# Nanobody design against the molybdopterin synthase sulfur carrier subunit

Target, from *Macrostomum lignano*: MTAVSVKLRFFAKSKELVGCSEADIALDRDNFATGASLKDQICTLFPCLAQLNGCFVLSVNQEYVHPEDCDISVKSGDELAVIPPISGG

Starting nanobody, numbered sequentially along the chain: QVKLEESGGGSVQTGGSLRLTCAASGRTFSTYDVGWFRQAPGKEREFVSGIDSRSLVTGYADSVKGRFTISRDNAKNTVDLQMNSLKPEDTAIYYCAAWRSGPSFGPPRDNAYWGQGTQVTVSS

The two are predicted to dock like this:
Amino acid sequence: MTAVSVKLRFFAKSKELVGCSEADIALDRDNFATGASLKDQICTLFPCLAQLNGCFVLSVNQEYVHPEDCDISVKSGDELAVIPPISGG
Amino acid sequence: QVKLEESGGGSVQTGGSLRLTCAASGRTFSTYDVGWFRQAPGKEREFVSGIDSRSLVTGYADSVKGRFTISRDNAKNTVDLQMNSLKPEDTAIYYCAAWRSGPSFGPPRDNAYWGQGTQVTVSS
Repeated sequence: MTAVSVKLRFFAKSKELVGCSEADIALDRDNFATGASLKDQICTLFPCLAQLNGCFVLSVNQEYVHPEDCDISVKSGDELAVIPPISGG
Repeated sequence: QVKLEESGGGSVQTGGSLRLTCAASGRTFSTYDVGWFRQAPGKEREFVSGIDSRSLVTGYADSVKGRFTISRDNAKNTVDLQMNSLKPEDTAIYYCAAWRSGPSFGPPRDNAYWGQGTQVTVSS
């Protein structure tokens, strides 16, 4: 099975755009090669996040994932978060 | 086009369970994202739960998380909402809606197809 089921939490602007504080999602393991590819998969599942212009940070189990990070370890049951930048107003 | 019909509403006591079904007519229902919304008297319609067309994403409002489960069966053209541990605050008319622009579970969309609604009443 190539699918990995995780909980994805949304904060601040991402919560407003998605309309809920969390979702259960199935991720394709083929997209775990880099932080950038994982981030792209999230935007494919939630097109409304395109409004953030790529400015959000992902975390996996409360650890930030940088776009250039390689071989991201994500397992079923893990918790991911979409953390957009803090808006000055 | 798609036409939606909700069923499964009714009256239950606090702590009870109900299962709502959103049944669709139309061959393209499997390409739609679907959500459940509810409206209590004097309140605005609010998001309850949603599921994308491919069943890769499910979302829940904070007020129902852990108690409600959304599922879909594209072979039957249905989306179900299993509602457990019901509270008086869950009393509302429940609507299903379908749209294509991806899961965005915020305010009800003007361009969505909507069902007629089904009443859920939870007594103390």

All structures and effects here come from computational prediction, not from measurement.

## CDR2 and the tip of CDR3

With R54->V/T58->Y, the predicted complex seems far more loosely bound. In the parent, here the starting design, CDR2 residue R54 grazes target T44 and L45, while T58 forms a backbone hydrogen bond with target strand residue D24. The variant has no reliable pose, and neither substitution can be blamed alone.

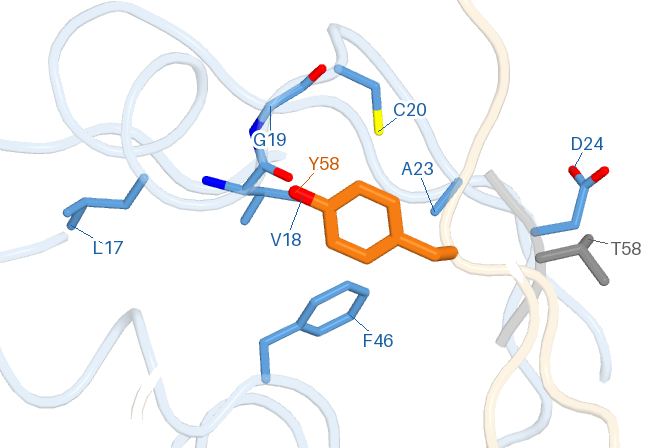
T58->Y overlaid on the parent's pose near target A23, D24 and F46, with the old side chain gray, the new one orange and target residues blue. These views use one predicted model apiece and draw its polar contacts as dashes; the text counts only contacts that most of the models share.

F105->I/G106->Y makes predicted binding much weaker. In CDR3, the parent's F105 hydrogen-bonds backbone to backbone with target V18 and rests on C20, while G106 brushes V18 and G19. No dependable pose emerges; losing the ring, crowding the glycine site, or both could be responsible.

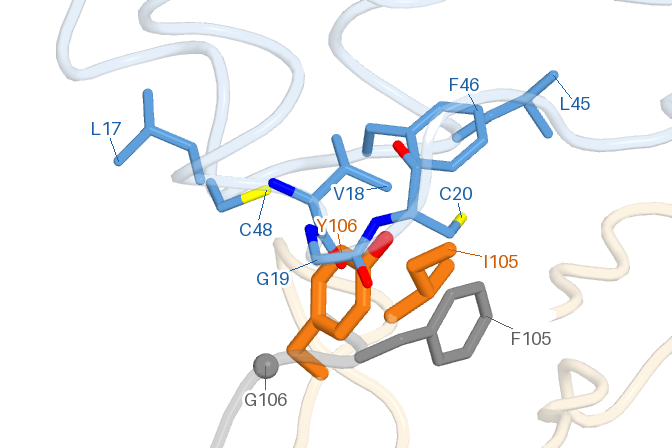
F105->I/G106->Y overlaid on the parent's pose near target V18, G19 and C20.

In the model, F105->Y appears to compromise binding severely. Tyrosine keeps the ring that lies against target C20 and adds only a hydroxyl, yet the variant finds no convincing pose. The contacts do not explain so large an effect.

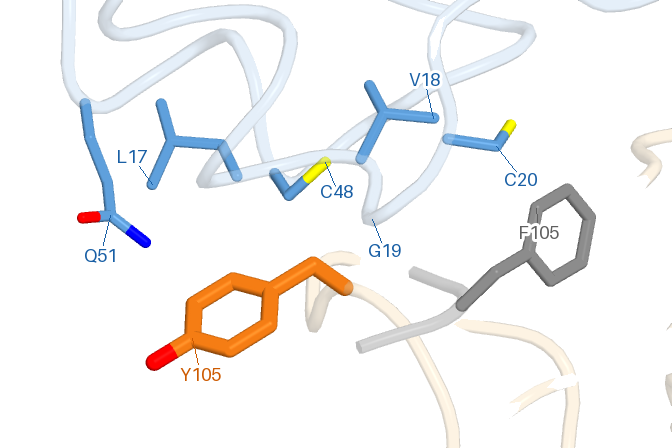
F105->Y overlaid on the parent's pose near target V18, G19 and C20.

G106->P is a probable impairment to predicted binding. Proline keeps glycine's light touch on target G19 but not on V18, and binder S104 loses its hydrogen bond to the backbone of target L17. Proline's restricted backbone may distort the loop.

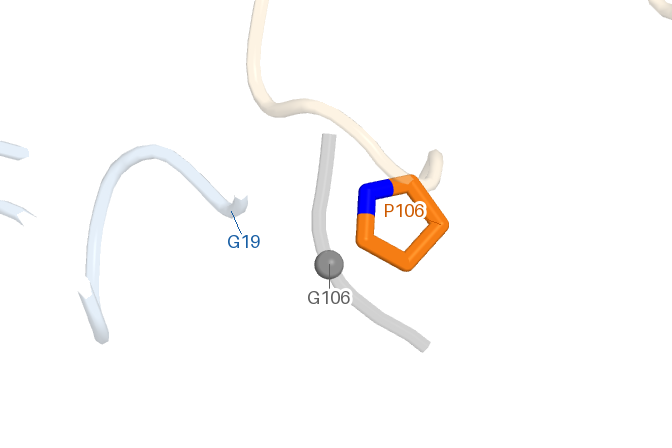
G106->P beside target G19.

With T58->F/F105->L, the modelled complex seems far less tightly bound. Both positions make backbone hydrogen bonds in the parent, to target D24 and V18 respectively. The new side chains could in principle allow these bonds, but the pose is too uncertain to show what changes.

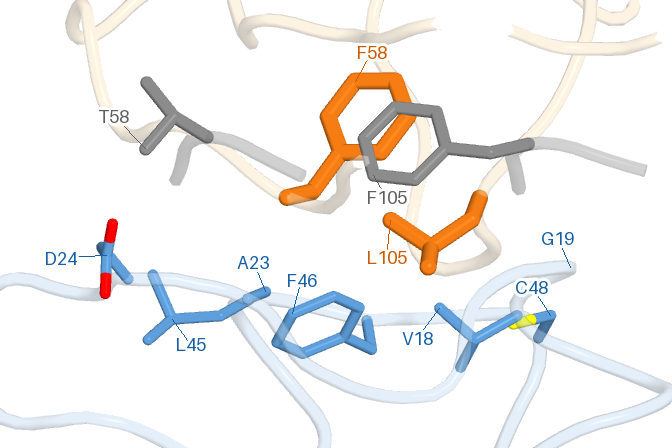
T58->F/F105->L overlaid on the parent's pose near target V18, G19, A23 and D24.

## CDR1 and the edge of CDR3

T28->G leaves predicted binding about the same. This CDR1 position has no lasting contact with the target as either residue. Binder L56 gains packing against target A26 without evident benefit, and the parent is unchanged.

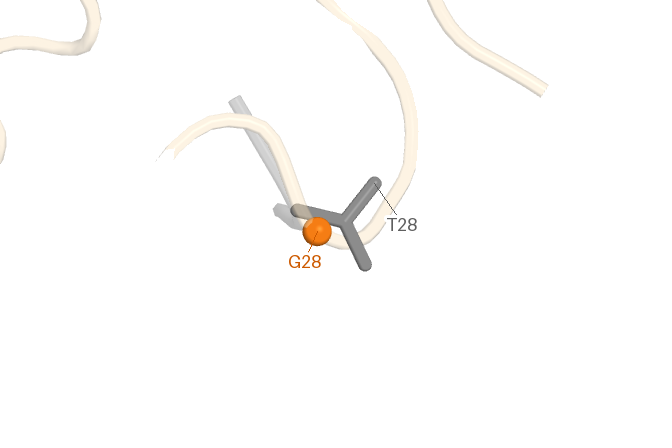
T28->G, with no target residue close enough to draw.

By the prediction, S101->N appears to boost binding, and this variant becomes the parent. Serine and asparagine both only skim target P47 from CDR3, so direct contacts do not account for the gain.

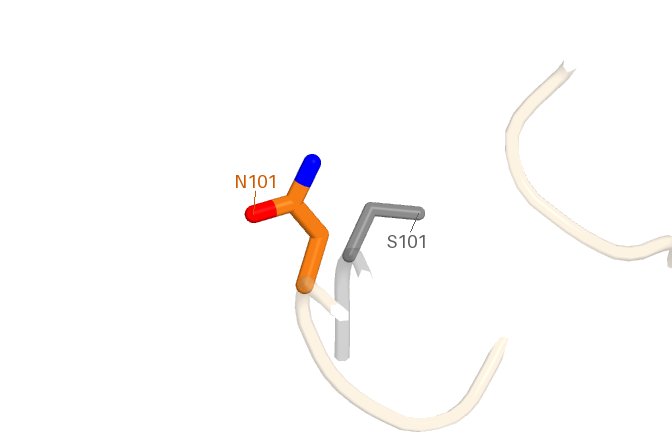
S101->N, with no target residue near enough to show.

## CDR2 against target A26 and L45

L56->G is a probable major impairment in the model. The parent's leucine pairs its backbone with target A26 and packs against A26 and L45. Glycine removes that nonpolar surface and loosens the backbone, which may be why no trustworthy pose remains.

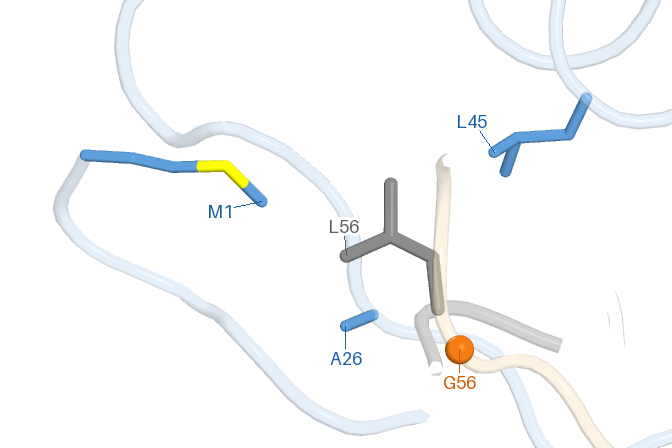
L56->G overlaid on the parent's pose near target M1, A26 and L45.

With L56->E, the complex is predicted to be much more loosely bound. Again the pose is unreliable. Glutamate would bring a charge to where leucine meets target A26 and L45, nonpolar residues that offer little to replace the water around a carboxylate.

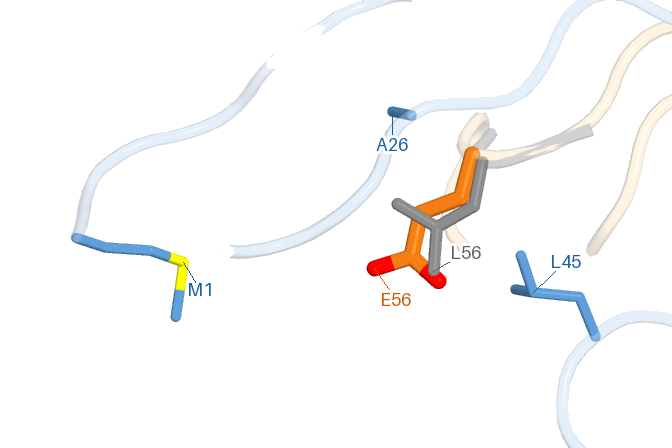
L56->E near target M1, A26 and L45.

L56->Y makes computed binding weaker, though less drastically. Tyrosine retains the backbone bond to target A26 and the contact with L45, but packs against M1 instead of A26. The site seems to need a hydrophobic side chain, with leucine fitting better than the larger ring.

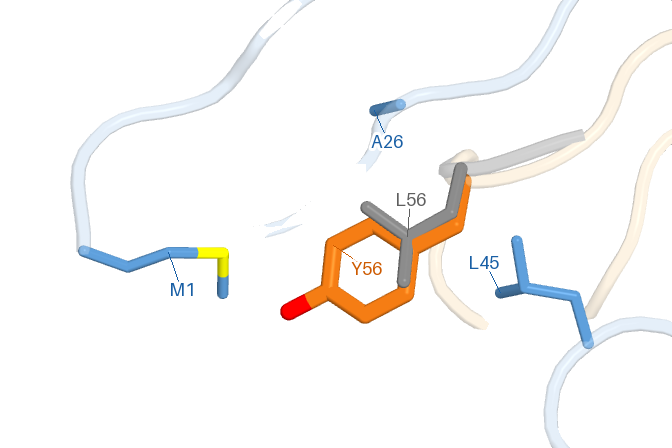
L56->Y with target M1, A26 and L45.

## CDR3 and its neighbours along target L17 to A23

In the model, N101->G appears to strengthen binding, and it is carried forward. The faint contact with target P47 is unchanged. Since both asparagine and glycine do better than the original serine, and both adopt unusual backbone angles readily, the benefit may lie in loop shape.

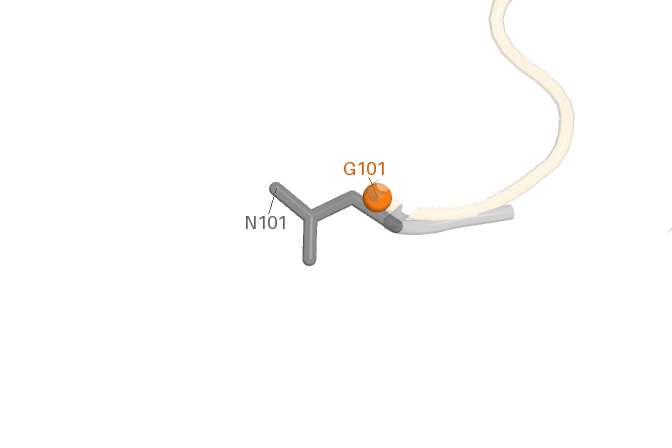
N101->G, with no target residue within drawing range.

F105->I on its own is a probable large loss for predicted binding. Phenylalanine bonds to the backbone of target V18 and now covers G19 and C20, whereas isoleucine merely grazes A23. Binder G106 takes over the V18 bond, and S104 loses its bond to target L17. The loop appears to slip, perhaps because a branched side chain cannot lie flat as a ring does.

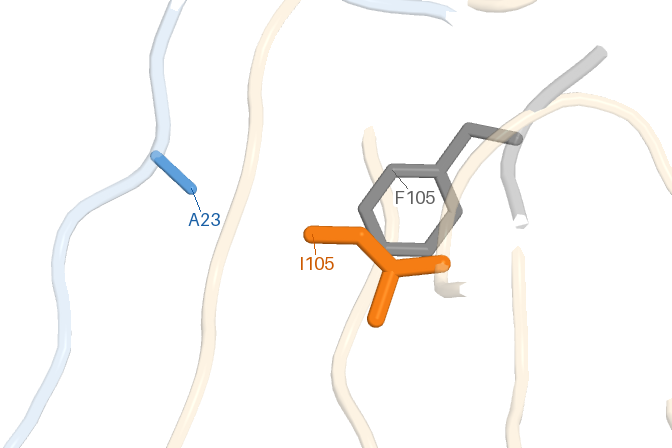
F105->I near target A23, with the old binder overlaid on the new pose.

With G59->S/S104->G, the modelled complex seems far looser. In CDR2, S59 turns glycine's slight contacts into a hydrogen bond to the backbone of target E22 and packing on A23. In CDR3, however, G104 gives up serine's bond to target L17 and its packing on C48, and binder F105 comes off target C20. The new contacts evidently do not compensate, although neither substitution is tested alone.

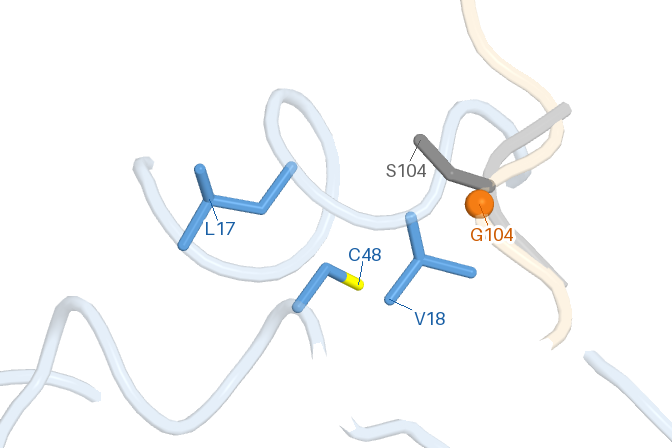
S104->G with target L17, V18 and C48.

F105->Y, now in a parent carrying G101, makes predicted binding stronger and is retained. Tyrosine keeps the backbone bond to target V18 and the packing on G19 and C20, and it adds packing on V18. Binder L56 also regains contact with target A26. The same substitution fared very poorly with S101, the only difference between the two backgrounds, so its value seems to depend on the rest of the loop.

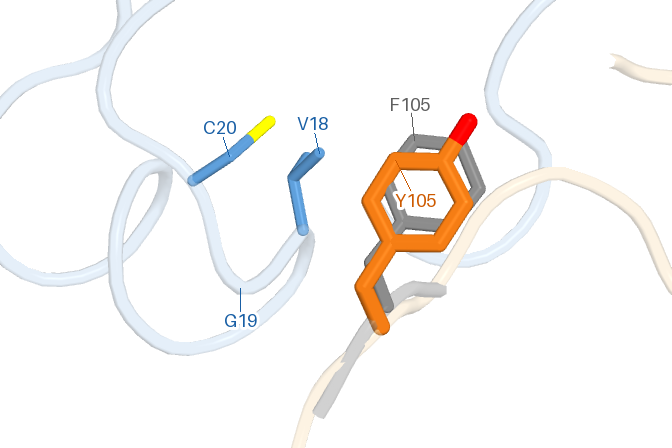
F105->Y against target V18, G19 and C20.

By the prediction, S104->Y appears to compromise binding badly. Serine bonds to the backbone of target L17 and fits against C48, whereas tyrosine only brushes L17 and V18. Binder Y105 also loses target G19, and framework residue F47 loses target C20. The ring is probably too bulky to put its hydroxyl where serine's sits.

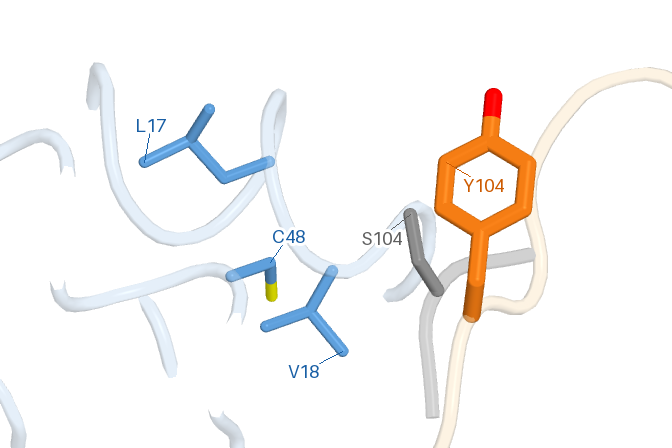
S104->Y with target L17, V18 and C48.

## CDR1 and CDR2 at target D24

T28->G/T58->R is a probable improvement in predicted binding, and both substitutions are kept. Position 28 still has no steady target contact, R58 preserves threonine's backbone bond with target D24, and binder L56 loses its packing on target A26. T28->G was neutral in an earlier parent, which points to R58 without isolating it. Arginine may suit the acidic D24, but no salt bridge is seen.

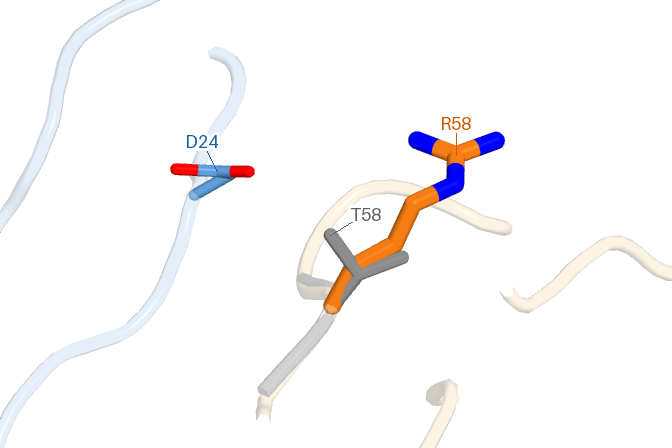
T58->R beside target D24.

## What the target asks of a binder

The best design carries T28->G/T58->R/S101->G/F105->Y. It has a confidently modelled interface and is predicted to bind far better than the starting nanobody.

Its sequence: QVKLEESGGGSVQTGGSLRLTCAASGRGFSTYDVGWFRQAPGKEREFVSGIDSRSLVRGYADSVKGRFTISRDNAKNTVDLQMNSLKPEDTAIYYCAAWRGGPSYGPPRDNAYWGQGTQVTVSS

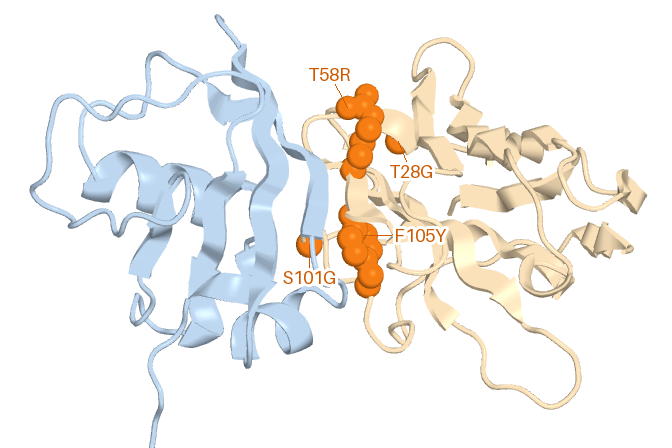
The whole final complex, with the target pale blue, the binder pale orange and side chains that differ from the start as orange spheres.

The predictions favor a binder that pairs its backbone with target D24 and A26, here through positions 58 and 56, and covers the hydrophobic patch of target I25, L45 and F46 with L56, V57 and P103. Leucine is the best residue tried at 56; tyrosine does worse, and glycine and glutamate much worse. Arginine is accommodated at 58, while aromatics there appear only in poorly faring pairs.

Along target L17 to C20, the predictions favor a small hydrogen-bonding serine at binder position 104, an aromatic ring at 105, and glycine at 101 and 106. Tyrosine at 105 is favored with G101 but not with S101. Isoleucine at 105, tyrosine at 104 and proline at 106 are best avoided, and each costs the hydrogen bond to target L17.

The framework contributes too, though these positions are never varied. Binder F47 packs on target C20, D62 hydrogen-bonds to target S21, and K65 forms a salt bridge with target E22 while lying close to the like charge of target R9.